Editing a minibinder against a polyketide cyclase

A methionine on one helix of the target, a polyketide cyclase from Betaproteobacteria, lies amid a largely nonpolar site. A 66-residue minibinder covers this site mainly with its second helix. Nothing here was made or assayed: the structures are computed and the effects on binding are predictions.

Target sequence: MSDKKTTVHVTREIAAPATAVWSTVRDFAGITRFLPMFELVGQADNTIGSIRTLKQGDAVFRERLESLDDTARIQRYAIVEAPVPLKDYVGELAVRDLGNNRCTMSWSSTFIVVGAPEAEVVSMIEGLYNTGIDHLVKLHA

Starting binder: DEKIVKMVKKLVKEVGKEKGQEDPGEMMIYYLIGTEAAQKYAEENPNVTEEELEKTMKKKLRKYFQ

Co-folded model of the target and the binder:
């Protein structure tokens, strides 16, 4: 069994203040606002260790909030359980102020690919992150 | 395996078109889910034919598209 770590990183500029974008991104339960294909089941809050349960049809994703730094504008989370071909997934959402009502939104992760070609999983994850950032752009337009 | 991923991508596109849900970004979740499901099914059913696997996976994917 290979324990090779895979990294994905997507960064996009958003024409909106960092504080506004971060207010959406920081909210652990609010991920459905920029990934609207998911339904939030039950509740989650912004305390470390909080679990969010997301559903798409019969598929269930359980994710834990690992850290939330409002000063640096960085959130980290981990997949606890999900029907995807990867393990040890840790994701990171970061918003950096560019001034002049602009910011960058970075979405990155590390994980181990299980039983699937790495390049295909990377492409799938990159597409998901770009979809989420597209929705963030629309929300803050 | 590359054959499974190729089949899953084809099926997700087919079902997405059938359901009118062809947003490329949203389909990435279905690719991930379908890949995992197909791999598990093939592992649990080592004598499954490609035709049976494809038929079963298409049925499962239809449940994911709302």
């Amino acid at each position: 069994m290979s324990d090779k770590k895979t990294t994905v990183h997507v960064t996009r500029e958003i024409a909106a203040p960092a504080t506004a974008v971060w207010s959406t991104v920081r909210d652990f339960a609010g991920i459905t606002r920029f990934l609207p294909m998911f339904e939030l089941v039950g509740q989650a809050d912004n305390t470390i260790g909080s679990i969010r349960t997301l559903k798409q049809g019969d598929a269930v994703f359980r994710e834990r909030l690992e850290s939330l730094d409002d000063t640096a504008r960085i959130q980290r989370y981990a997949i606890v359980e999900a029907p995807v071909p990867l393990k040890d997934y840790v994701g990171e959402l970061a918003v950096r102020d560019l001034g002049n009502n602009r910011c960058t939104m970075s979405w990155s992760s590390t994980f181990i690919v299980v039983g699937a070609p790495e390049a295909e999983v990377v492409s799938m994850i990159e597409g998901l992150y770009n979809t989420g950032i597209d929705h963030l752009v629309k929300l803050h337009a | 395996d590359e054959k499974i991923v190729k089949m899953v991508k084809k099926l997700v596109k087919e079902v997405g078109k059938e359901k009118g849900q062809e947003d490329p970004g949203e389909m990435m979740i279905y690719y991930l889910i379908g890949t995992e499901a197909a791999q598990k099914y093939a592992e649990e059913n080592p004598n499954v034919t490609e035709e049976e696997l494809e038929k079963t996976m298409k049925k499962k994917l239809r449940k994911y598209f709302q």

Each mutant is compared with the reference, the best design so far, which is initially the starting binder. All edits are in the binder.

The first mutant is p.Gly25Thr, in helix 2, where the glycine backbone hydrogen-bonds to target Thr131. It is expected to be a weaker binder. No reliable pose emerges, and a branched side chain may simply not fit so close to the target helix.

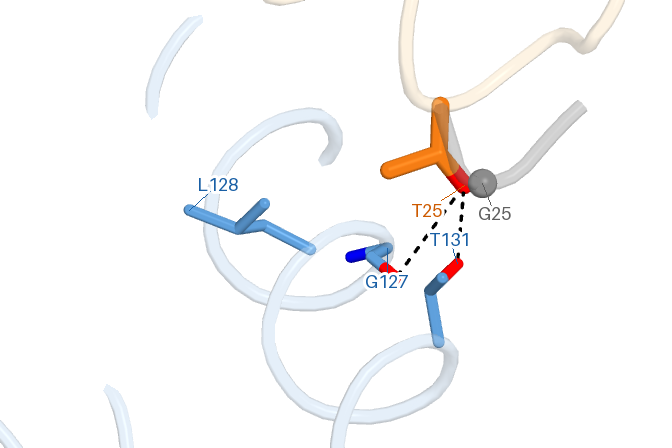
The p.Gly25Thr site, with the old residue gray, the new one orange, and target Gly127, Leu128 and Thr131 blue. In every panel, a dashed line is a polar contact in that particular model; the discussion ignores those that don't recur across predictions.

In helix 1, p.Glu2Arg reverses the charge of a residue that grazes target Pro117. The edit is predicted to be neutral. Arginine grazes the same proline, suggesting that charge matters little here.

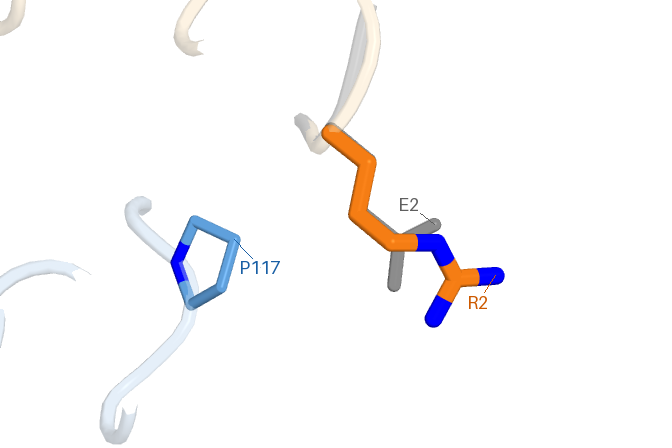
The p.Glu2Arg edit beside target Pro117.

With p.Leu32Asn, helix 2 gives up a leucine that rests against target Val84, Pro85 and Met124. This mutant comes out far behind in the prediction. Its placement is uncertain, probably because a short polar amide cannot fill this nonpolar space.

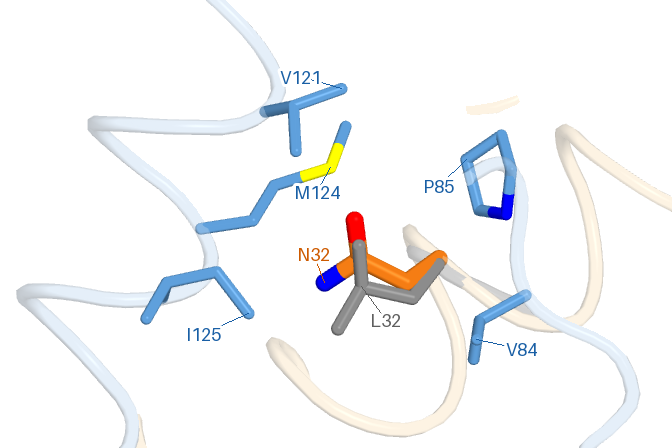
The p.Leu32Asn mutant, laid onto the reference pose, near target Val84, Pro85 and Met124.

Next comes p.Tyr31Phe + p.Gln66Arg. Tyr31 in helix 2 lies against target Met124, while the terminal Gln66 has no steady partner. Together the edits are predicted to be neutral. Phenylalanine keeps the methionine contact, so the hydroxyl seems dispensable, and arginine only brushes target Pro36 and Met37.

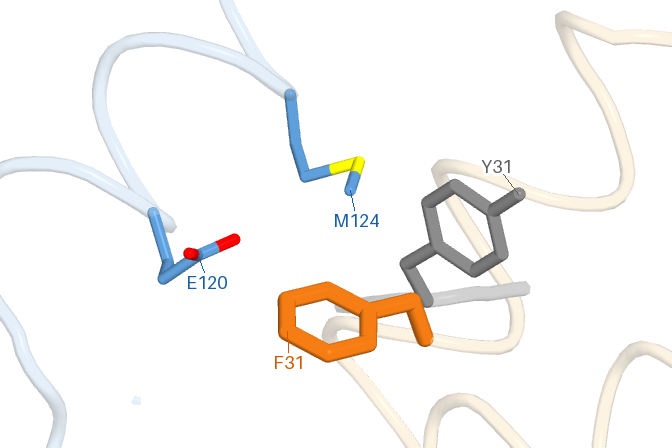
The p.Tyr31Phe edit with target Glu120 and Met124.

In p.Glu2Asp + p.Glu36Ala, one glutamate grazes target Pro117 and the other, in helix 2, lies along target Pro83, Val84 and Pro85. Predicted binding is about unchanged. Asp2 still skims Pro117, and Ala36 keeps Val84 and Pro85, although binder Met28 loses Met124 and binder Leu32 loses Val84. Position 36 apparently needs no acid.

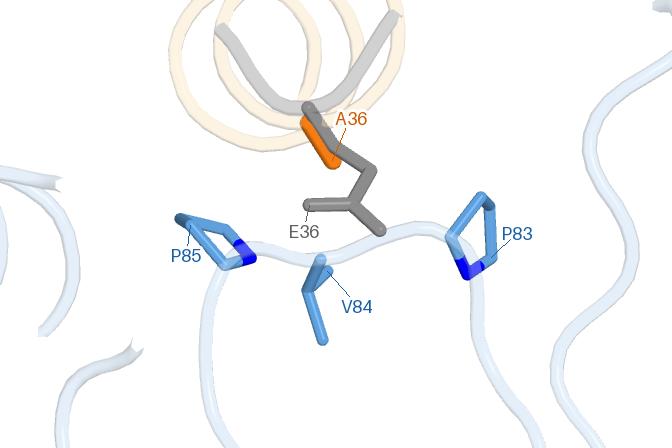
The p.Glu36Ala edit against target Pro83, Val84 and Pro85.

The edit p.Ile29Phe replaces a helix 2 residue nestled against target Phe38 and Leu128. It is predicted to be strongly deleterious. The complex has no dependable model, and the ring, though hydrophobic, may be too large for the space.

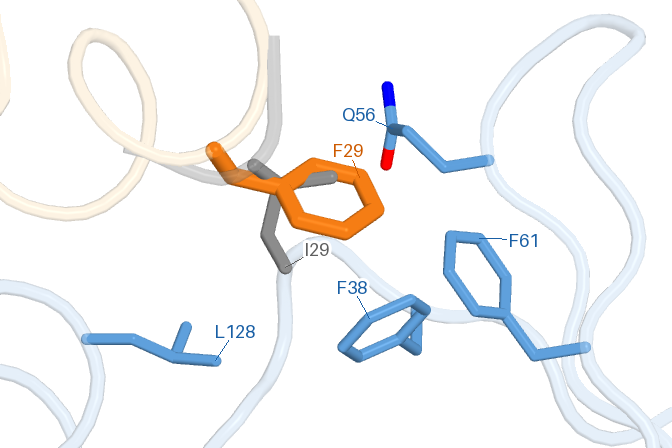
The p.Ile29Phe edit among target Phe38, Gln56, Phe61 and Leu128.

At the amino terminus, p.Asp1Tyr changes a residue whose backbone hydrogen-bonds to that of target Gly115. A weaker binder is expected. The pose becomes uncertain, which the old contact does not explain, since tyrosine offers the same backbone.

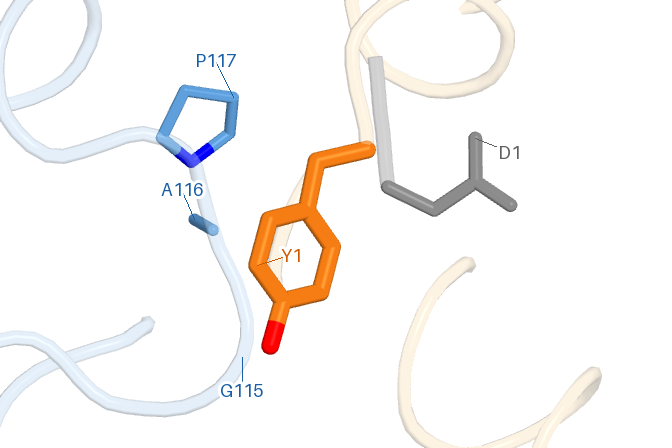
The p.Asp1Tyr edit near target Gly115, Ala116 and Pro117.

The mutant p.Leu32Gln + p.Glu36Phe alters neighbors that share target Val84 and Pro85, with the leucine also reaching Met124 and the glutamate Pro83. It falls far behind in the prediction and finds no convincing pose. Another amide at 32 is a plausible cause, but the phenylalanine may contribute.

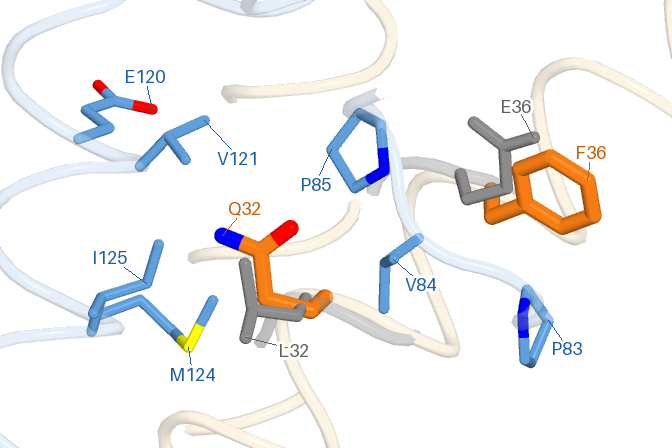
The p.Leu32Gln + p.Glu36Phe edits with target Pro83, Val84, Pro85 and Met124.

In p.Leu32Lys + p.Lys63Asn, the leucine on target Val84, Pro85 and Met124 is replaced along with a helix 3 lysine that lightly contacts target Gly57 and Asp58. The pair is expected to give a much weaker binder, with no trustworthy placement. Burying a charge at 32 would be costly, though the two effects cannot be separated.

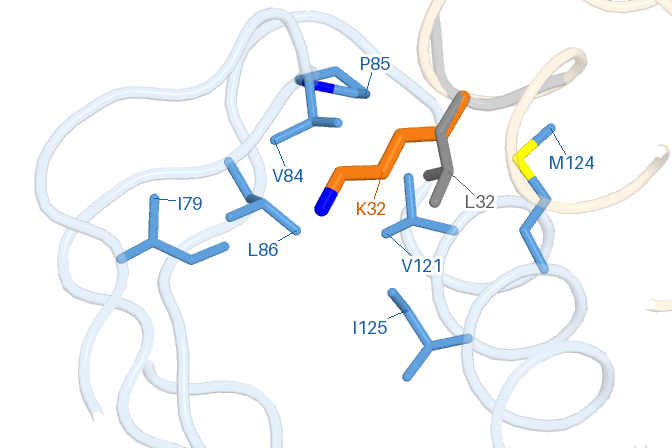
The p.Leu32Lys edit, laid onto the reference pose, near target Val84, Pro85, Met124 and Ile125.

With p.Leu32Tyr, an aromatic ring takes over the leucine's place against target Val84, Pro85 and Met124. The edit is predicted to be severely deleterious. Again the pose is unsettled, suggesting that the space limits size as well as polarity.

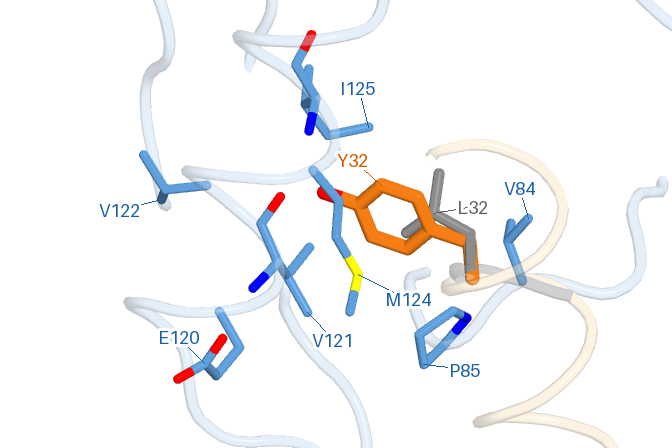
The p.Leu32Tyr mutant, laid onto the reference pose, near target Val84, Pro85, Val121 and Met124.

Next door, p.Tyr31Thr removes the ring that leans on target Met124. This is predicted to be neutral. Threonine still touches the methionine, while binder Tyr64 loses target Ala59. Position 31 evidently does not need to be aromatic.

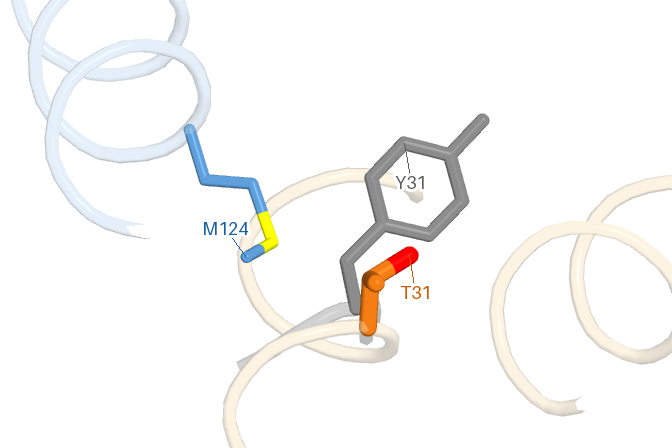
The p.Tyr31Thr edit beside target Met124.

The edit p.Leu32Ile swaps the leucine contacting target Val84, Pro85 and Met124 for its isomer. The mutant is expected to be a far weaker binder, and it cannot be placed with confidence. Size and hydrophobicity are preserved, so shape is the likely issue: isoleucine branches nearer the backbone.

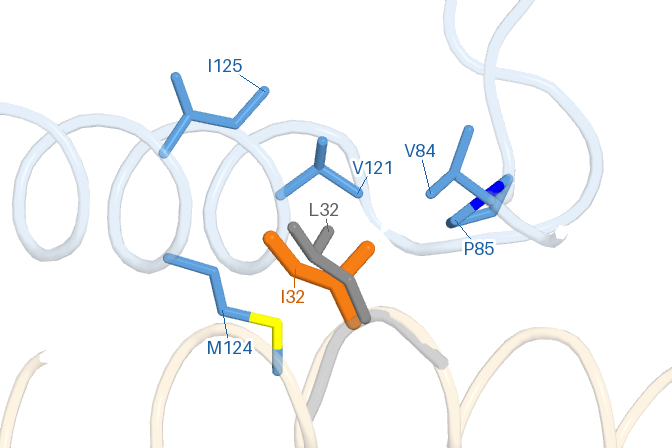
The p.Leu32Ile edit among target Val84, Pro85, Met124 and Ile125.

In helix 2, p.Tyr30His changes a residue that both hydrogen-bonds to and lies against target Gln56. It comes out far ahead in the prediction and becomes the reference. Histidine keeps both interactions, so the contacts alone do not explain the gain. Perhaps the smaller ring meets the glutamine amide with better geometry.

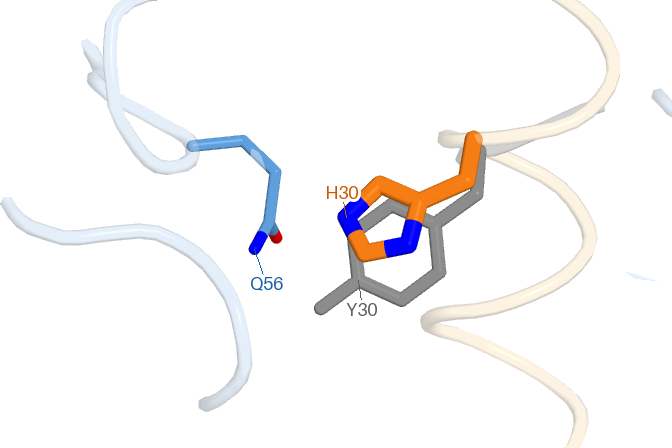
The p.Tyr30His edit facing target Gln56.

On this background, p.Ile33Val shortens a helix 2 side chain resting on target Ala59 and Phe61. The edit is predicted to be deleterious. Valine keeps both and adds target Pro83, while binder Ile29 gains Phe61. The smaller side chain may fill the space less well despite its added partner.

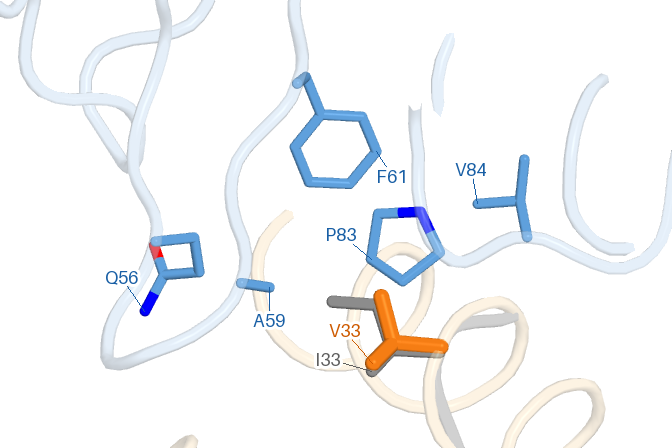
The p.Ile33Val edit with target Ala59, Phe61 and Pro83.

The mutant p.Glu36Tyr puts a ring where glutamate runs along target Pro83, Val84 and Pro85. It comes out behind in the prediction. Tyrosine keeps these partners, but binder Leu32 loses Val84 and binder Ile29 gains Phe61. Bulk may shift the helix, though the Val84 loss also occurred in the neutral alanine mutant and cannot be the whole explanation.

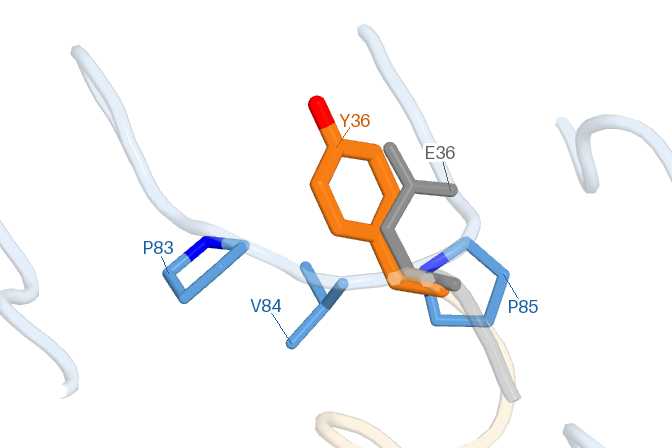
The p.Glu36Tyr edit against target Pro83, Val84 and Pro85.

With p.Met28Leu, helix 2 exchanges a methionine that in the current reference spans target Met124, Gly127 and Leu128. A much weaker binder is expected. Leucine keeps Met124 and Gly127 but misses Leu128, and binder Leu32 loses target Ile125. Methionine's longer, unbranched chain probably follows the target helix more closely.

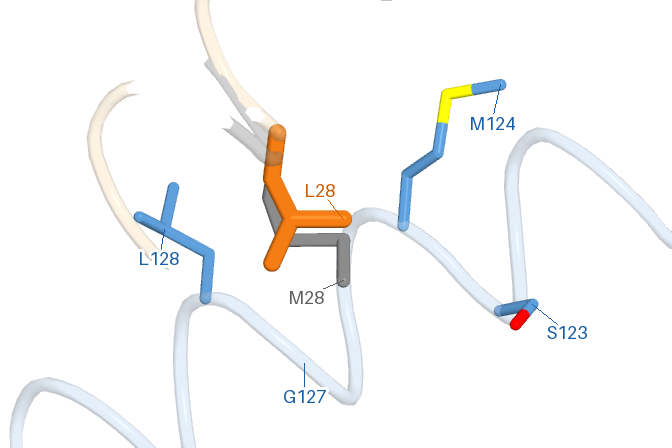
The p.Met28Leu edit along target Met124, Gly127 and Leu128.

In p.Glu2Gln + p.Gln66Asn, the glutamate now rests on target Pro117 and the terminal glutamine just reaches target Gly57. The pair is predicted to be beneficial and becomes the reference. Gln2 stays on Pro117, while Asn66 hydrogen-bonds to the backbone of target Met37 and Gly57. These bonds may secure the binder's tail, but neither edit is tested alone.

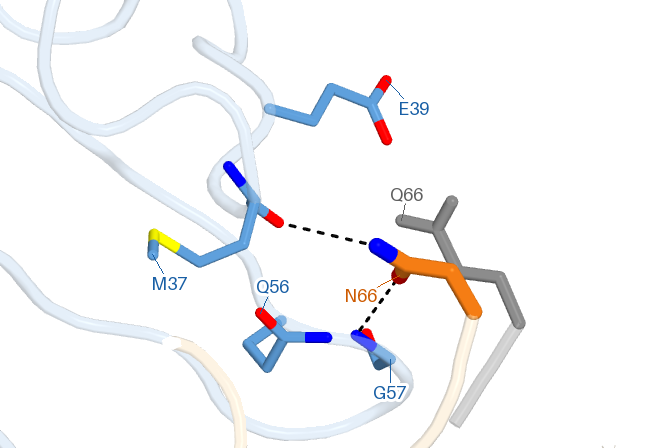
The p.Gln66Asn edit near target Met37, Gln56 and Gly57.

The best design overall is p.Glu2Gln + p.Tyr30His + p.Gln66Asn. It has a confidently modelled interface and is expected to be a much stronger binder than the start.

Final binder: DQKIVKMVKKLVKEVGKEKGQEDPGEMMIHYLIGTEAAQKYAEENPNVTEEELEKTMKKKLRKYFN

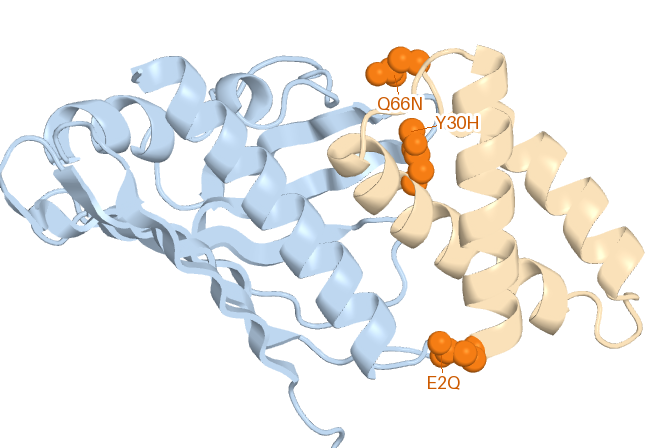
The whole final complex, with the target pale blue, the binder pale orange and the changed side chains as orange spheres.

The predictions favor a closely fitted hydrophobic face on binder helix 2. It has leucine at 32 against target Val84, Pro85, Met124 and Ile125, a long flexible methionine at 28 along the target helix, and isoleucines at 29 and 33 near target Phe38, Ala59 and Phe61. Around this core they favor glycine at 25, aspartate over tyrosine at 1, histidine at 30 facing target Gln56, and asparagine at 66 together with glutamine at 2. Binder Lys9 forms a salt bridge with target Glu120, and binder Gln39 bonds to the backbone of target Gly115, but neither is varied.

Positions 2 and 31 appear tolerant. The changes to avoid, by these predictions, are polar, aromatic or beta-branched residues at 32, large rings at 29 and 36, threonine at 25, and shorter side chains at 28 and 33. In the modelled core, shape seems to matter as much as hydrophobicity.